The target was a bacterial protein of the DUF507 family, or possibly one domain of it. Its binding site was a mostly helical surface where leucines lay among polar and charged side chains.

Target sequence: MTRAYEEIIDFIAAGTTPKRVIAFQPSEEVKARVADLIHREKTNGLSSEESSELNQYLQLEHLMRLAKARARAHLADEQLH

Starting antibody Fv: VH: QVQLQESGPGLVKPSETLSLTCTVSGFSVSTNWLHWVRQAPGKGLEWLGVIMFGGLTDYNTPFTSRLTISVDTSKNQFSLKLSSVTAADTAVYYCARSFLLALAHWGQGTLVTVSS VL: EIVLTQSPDFQSVTPKEKVTITCRASQSVSKYLHWYQQKPDQSPKLLIKHASFLQSGIPSRFSGSGSGTDFTLTINSLEAEDAATYYCQQNFGLPQTFGQGTKLEIK

Here is the predicted structure of the unmutated complex.
Amino acid sequence: MTRAYEEIIDFIAAGTTPKRVIAFQPSEEVKARVADLIHREKTNGLSSEESSELNQYLQLEHLMRLAKARARAHLADEQLH
Amino acid sequence: QVQLQESGPGLVKPSETLSLTCTVSGFSVSTNWLHWVRQAPGKGLEWLGVIMFGGLTDYNTPFTSRLTISVDTSKNQFSLKLSSVTAADTAVYYCARSFLLALAHWGQGTLVTVSS
Amino acid sequence: EIVLTQSPDFQSVTPKEKVTITCRASQSVSKYLHWYQQKPDQSPKLLIKHASFLQSGIPSRFSGSGSGTDFTLTINSLEAEDAATYYCQQNFGLPQTFGQGTKLEIK
Repeated sequence: MTRAYEEIIDFIAAGTTPKRVIAFQPSEEVKARVADLIHREKTNGLSSEESSELNQYLQLEHLMRLAKARARAHLADEQLH
Repeated sequence: QVQLQESGPGLVKPSETLSLTCTVSGFSVSTNWLHWVRQAPGKGLEWLGVIMFGGLTDYNTPFTSRLTISVDTSKNQFSLKLSSVTAADTAVYYCARSFLLALAHWGQGTLVTVSS
Repeated sequence: EIVLTQSPDFQSVTPKEKVTITCRASQSVSKYLHWYQQKPDQSPKLLIKHASFLQSGIPSRFSGSGSGTDFTLTINSLEAEDAATYYCQQNFGLPQTFGQGTKLEIK
């Protein structure tokens, strides 16, 4: 895996459903990569490339959180019809 | 070095459209979450909205019918338009950039007064 | 909408004392809670991100704690330059919201 956010991009690109959006979780490899980046940001600092990777991942992860909220709302509307 | 700078008219008449531009350097508007925040005189901070990469926007509820945030990638700028303004829209307007999810970088702010 | 309520609204404090400001969210925001300092006629400045992580360049006398609904900003030995208004802000959900602010003055 080259960069932490690539799993999210691949998930979106493959097409999806509200239920799959809600269920999406990062792989253990991504969790470990992000934990490492966060730890080093607090202690030794990151290179500019690493800082950009962490920033892009956090932005996409945040977008996925928002998408999950919308997916739950979509499923609730379908149940009412 | 990351910098944001607001620009636009300091005086706007009631019922007209408030228009501001934020010029940025040190990062690209196309790959960052960019926000507008305002502060009425003597009051607290009020989040107006965000523009995300790809041109996706989200606006605070009271502003959904009046607010437009947009980007101009060729000029590395993003902008705010707030239509149908009243005296209640008088405020200092800030542009800001998210970094590591917090509003880490702010412009200096520009006062916009809505008055006849 | 997630409402953030700060306490106190205003506090007059003596240099070198410990100051505690609280922020309570109307529903859980996890650790997506950030603190800003704003001096008169200046832009807000990020102090603490993600409840407890000190922003680069901020003095170590500032610290943050909390998760969920209850958060605290602490200034362990107040300096005269810390006279300012402090805001908490959440970005757990949309819209993002700020607390009403806490103004600190130096006696």

HC and LC mark the binder's heavy and light chains, each numbered sequentially rather than by an antibody scheme. All structures and binding effects here were computed, so none should be taken as an experimental result.

The first trial was HC L101K, replacing a CDR-H3 leucine that rested against target L58 and H62. Under this substitution, predicted affinity went down, and the start remained the parent sequence, the best design so far on which each trial was built. The variant could not be placed reliably on the target, but a charge beside target L58 was plausibly costly to bury.

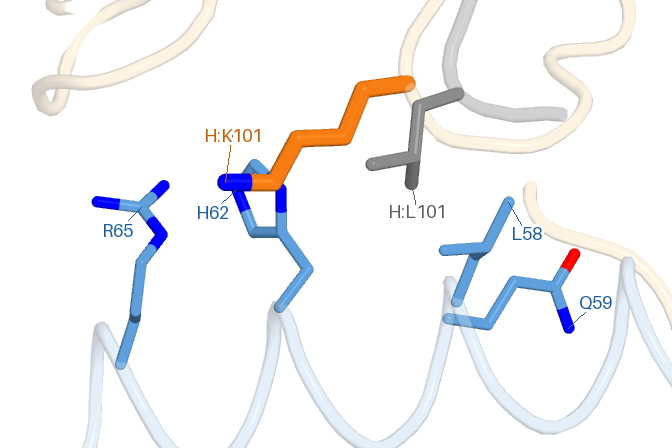
HC L101K laid onto the earlier design's pose near target L58, Q59, H62 and R65, with the old side chain gray, the new one orange and target residues blue. Dashes in these pictures mark polar contacts in a single prediction; only those that persist from model to model count as bonds in the text.

LC F92W changed a CDR-L3 phenylalanine that lay against target R65 and hydrogen-bonded to it through the backbone. Predicted binding improved, and the substitution was kept. Tryptophan made the same contacts, while HC W33 reached target L63 and HC M52 reached target L63 and L66. HC F53 lost target L60, and HC L100 lost target E41. A larger, more polar aromatic may have suited arginine's flat, charged end better.

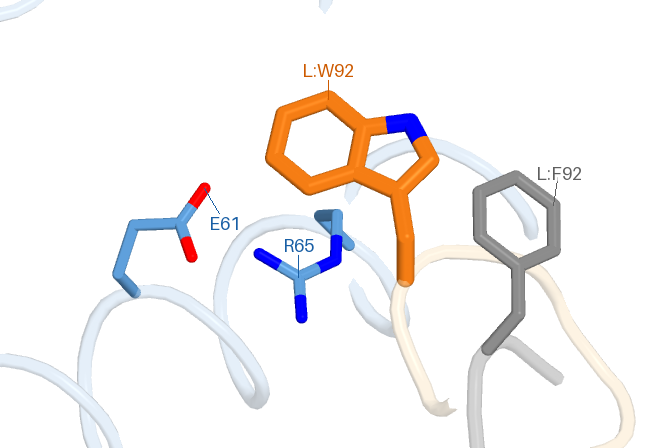
LC F92W beside target E61 and R65.

HC S98L replaced a CDR-H3 serine with no steady target contact. It was flagged as probably far tighter than the parent sequence in the predictions, and was carried forward. Leucine only grazed target N55, Q59 and H62, so direct contact explained little. Elsewhere, HC T31 and W33 gained backbone hydrogen bonds to target Q59 and HC F53 regained target L60, while HC M52 lost target L63 and L66 and HC L100 lost target L58. Leucine may have filled space between the loops and helped position them.

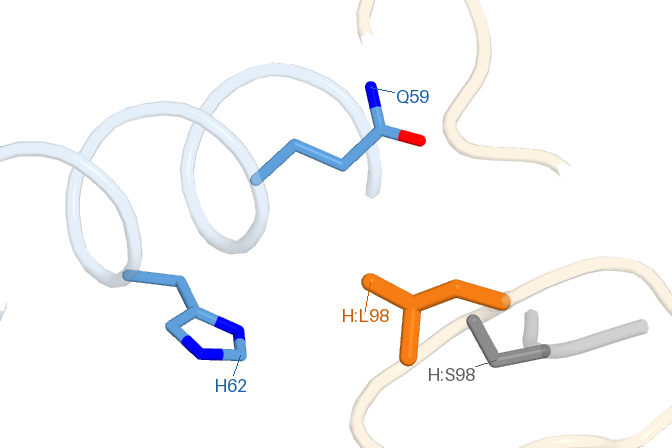
HC S98L with target Q59 and H62.

HC F53W + LC Y32N altered a CDR-H2 ring touching target Q59 and L60 and a CDR-L1 ring touching target R65. The variant showed reduced predicted binding and was dropped. Tryptophan added contact with target L63 and a hydrogen bond to target Q56, but asparagine left target R65 and scarcely reached target H62. Losing the tyrosine may have outweighed the gains, though the two effects were not separated.

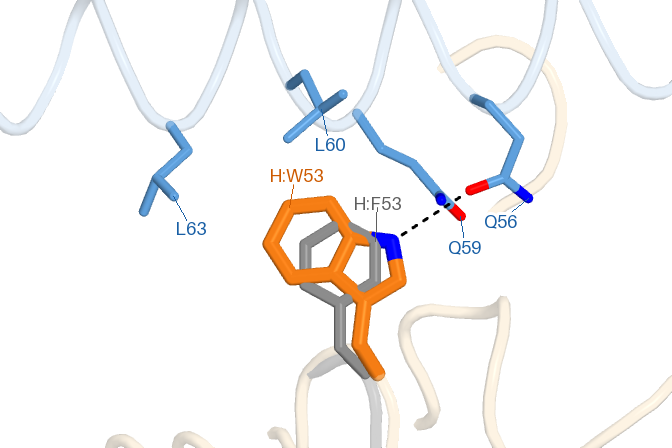
HC F53W among target Q56, Q59, L60 and L63.

HC L101N put a neutral amide in place of the leucine, which now leaned on target L58. Under this change, modelled affinity held about steady, and the parent sequence stayed. Asparagine brushed target L58 and H62, while HC L100 regained target L58. The leucine's hydrophobic contact therefore seemed dispensable, perhaps because its neighbour could compensate.

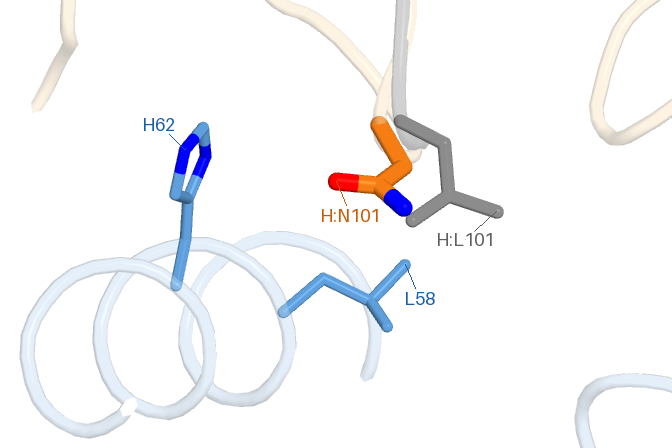
HC L101N near target L58 and H62.

HC L98I swapped the leucine skimming target N55, Q59 and H62 for its isomer. Computed binding worsened, so leucine was retained. Isoleucine kept only faint contact with target N55 and Q59. Since the two share size and hydrophobicity, shape was the likely cause: isoleucine branches next to the backbone and may have fitted the loop less comfortably.

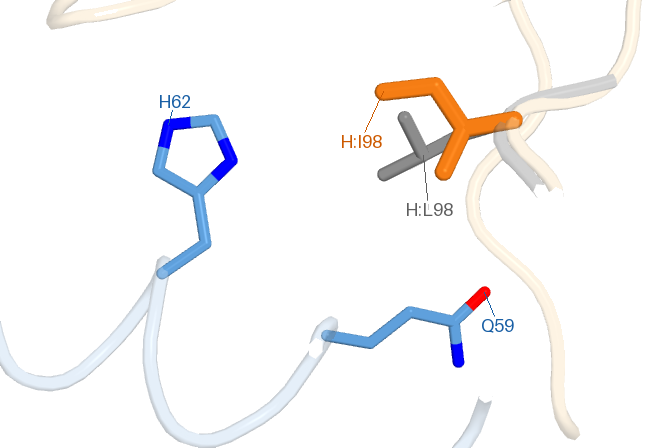
HC L98I with target Q59 and H62.

HC W33K replaced the CDR-H1 tryptophan that spanned target Q59, H62 and L63 and made a backbone hydrogen bond to that glutamine. The prediction flagged it as probably far looser than the parent sequence, and it was discarded. No dependable bound arrangement emerged. A flexible, charged chain presumably could not replace a broad ring lying across neighbouring helical turns.

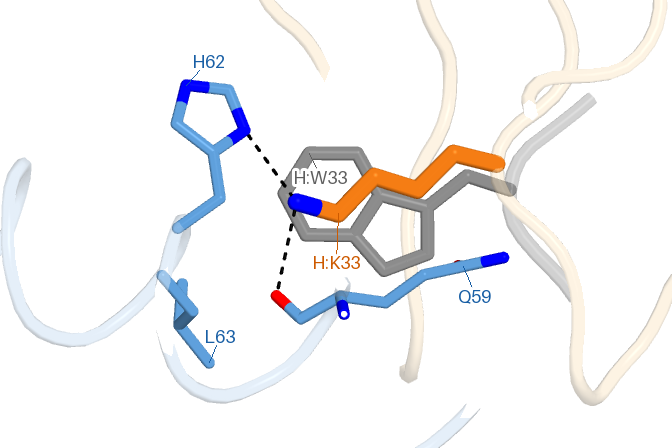
HC W33K with target Q59, H62 and L63.

HC F53N exchanged the ring against target Q59 and L60 for a small polar side chain. The variant showed weaker predicted binding and was not kept. Asparagine hydrogen-bonded to target Q59 but gave up target L60, and LC W92 lost its backbone bond to target R65. The new bond, which had to compete with water, apparently did not repay the lost nonpolar contact.

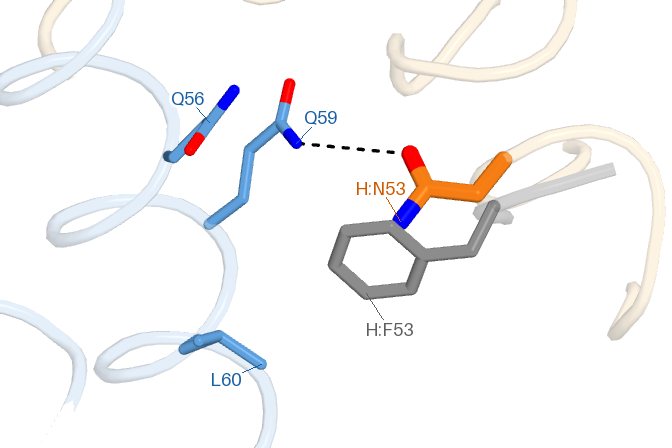
HC F53N near target Q56, Q59 and L60.

HC L101G + LC L94S trimmed a CDR-H3 leucine touching target L58 and a CDR-L3 leucine touching target L66. Under the pair, expected affinity went up, and both entered the parent sequence. Each new residue made only glancing contact with the old partner, but HC M52 met target L66, LC F53 met target I38, and LC Y32 hydrogen-bonded to target E61. Less bulk may have let the Fv settle differently, although neither substitution could be credited alone.

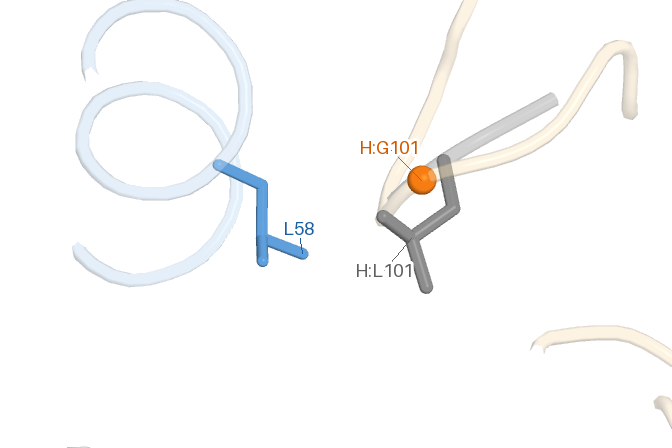
HC L101G beside target L58.

HC G101E added an acidic side chain where glycine had hardly reached target L58. Predicted binding worsened, and glycine stayed. Glutamate pressed against that leucine, HC L56 reached target L63, LC Y32 switched its hydrogen bond from target E61 to R65, and LC F53 lost target I38. As with lysine, charge next to a hydrophobic residue was a likely penalty.

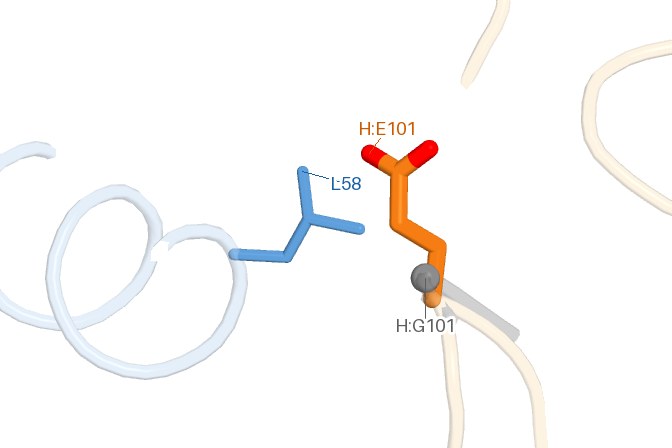
HC G101E beside target L58.

HC F99Y added a hydroxyl to the CDR-H3 ring resting on target N55. Its computed binding was probably indistinguishable from that of the parent sequence, which was retained. Tyrosine made the same contact, suggesting that the ring did the work and the hydroxyl was merely tolerated.

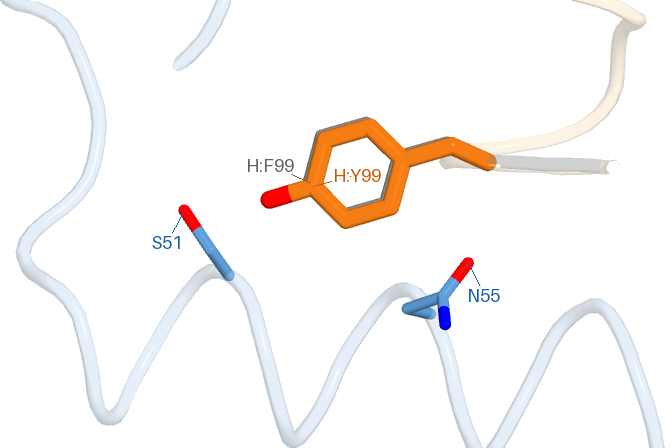
HC F99Y near target S51 and N55.

LC Y32Q + LC K49Y changed two residues facing charged partners. The tyrosine had covered target E61 and R65 and hydrogen-bonded to the former, while the framework lysine had formed a salt bridge with target E41. The variant showed reduced modelled binding and was set aside. Glutamine kept only target R65, the new tyrosine just brushed target E41, and LC F53 lost that glutamate too. Weaker engagement of either acidic residue could have explained the decline.

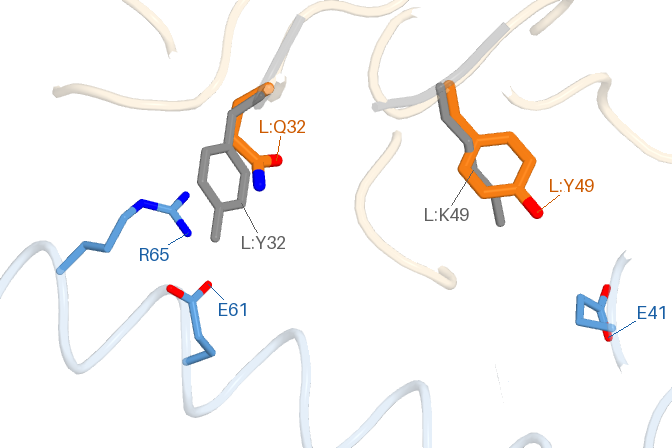
LC Y32Q + LC K49Y with target E41, E61 and R65.

HC W33H + LC W92Y shrank two tryptophans, the first lying across target Q59, H62 and L63, the second against target R65. Under these substitutions, predicted affinity fell sharply, and neither was adopted. Histidine kept target Q59 and H62 and hydrogen-bonded to the latter, but lost target L63. LC N91 lost its hold on target H62, while LC Q96 gained a hydrogen bond there. Tyrosine preserved the arginine contacts, making histidine the likelier cause, though this trial alone could not settle it.

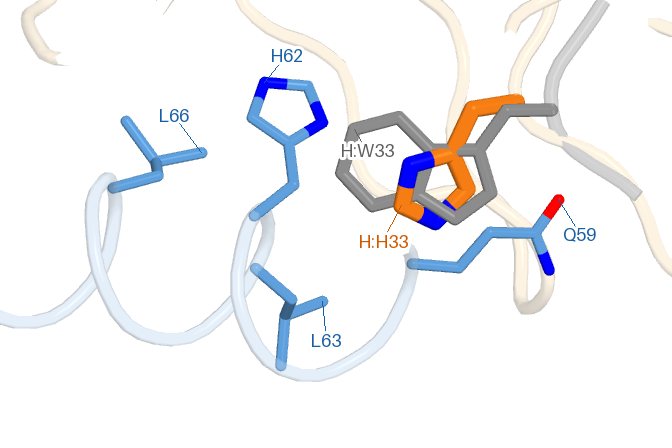
HC W33H among target Q59, H62, L63 and L66.

HC F53L + LC F53S removed a CDR-H2 ring on target Q59 and L60 and a CDR-L2 ring on target I38, E41 and K42. Binding was predicted to worsen, and both phenylalanines stayed. Leucine merely skimmed target Q59, and serine target K42. Lost coverage of nonpolar surface was the likely cost, with each chain's share unknown.

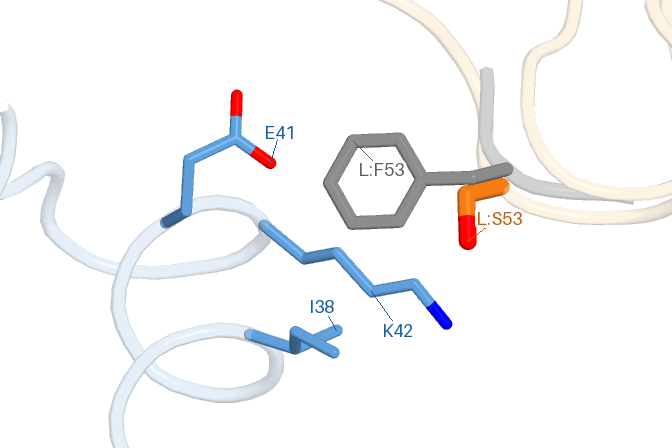
LC F53S near target I38, E41 and K42.

LC W92Y alone replaced the tryptophan that lay against target R65 and bonded to it through the backbone. It came out as probably indistinguishable from the parent sequence in predicted binding, so tryptophan remained. Both interactions survived, suggesting that either polar aromatic served. This also pointed to HC W33H as the main source of the earlier pair's large loss.

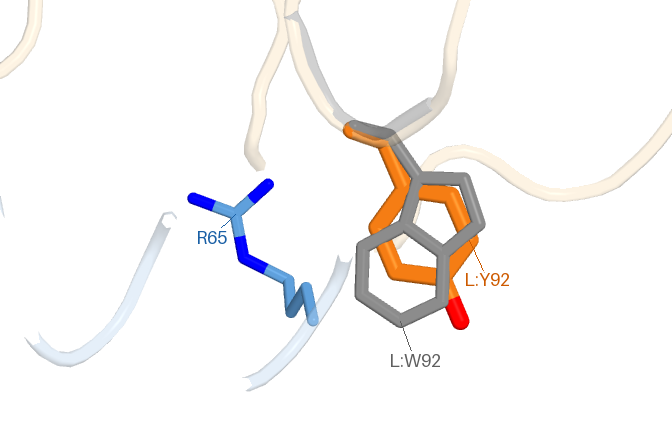
LC W92Y beside target R65.

The best design overall carried HC S98L + HC L101G + LC F92W + LC L94S. It had a confidently modelled interface and was predicted to bind far better than the start.

Final sequence: VH: QVQLQESGPGLVKPSETLSLTCTVSGFSVSTNWLHWVRQAPGKGLEWLGVIMFGGLTDYNTPFTSRLTISVDTSKNQFSLKLSSVTAADTAVYYCARLFLGALAHWGQGTLVTVSS VL: EIVLTQSPDFQSVTPKEKVTITCRASQSVSKYLHWYQQKPDQSPKLLIKHASFLQSGIPSRFSGSGSGTDFTLTINSLEAEDAATYYCQQNWGSPQTFGQGTKLEIK

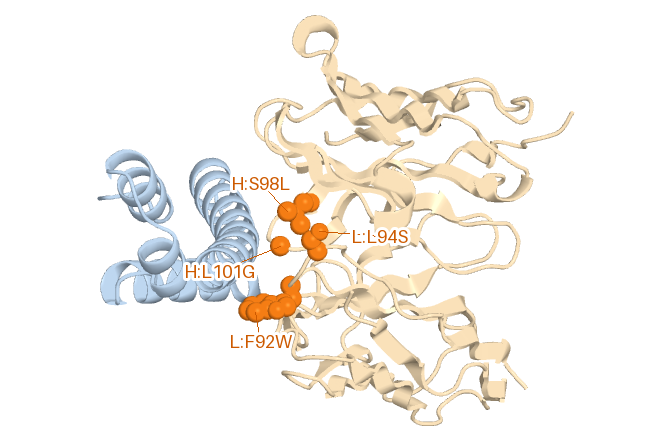
The whole final complex, with the target pale blue, the binder pale orange and side chains that differ from the start as orange spheres.

For this target, the predictions favored aromatic coverage of the helical surface, above all tryptophan at HC 33 across target Q59, H62 and L63. They also favored phenylalanine at HC 53 on target Q59 and L60, and tryptophan or tyrosine at LC 92 on target R65. Phenylalanine or tyrosine served at HC 99 against target N55, while HC L100 and LC N91 supplied backbone hydrogen bonds. Paired substitutions gave less direct support for keeping LC Y32 on target E61 and R65, LC K49 opposite target E41, and LC F53 over target I38, E41 and K42.

Behind those contacts, the predictions preferred leucine at HC 98 and the small pair of glycine at HC 101 with serine at LC 94. They argued against either charge at HC 101, serine or isoleucine at HC 98, and trading an interface ring for a smaller polar side chain, even one that gained a hydrogen bond.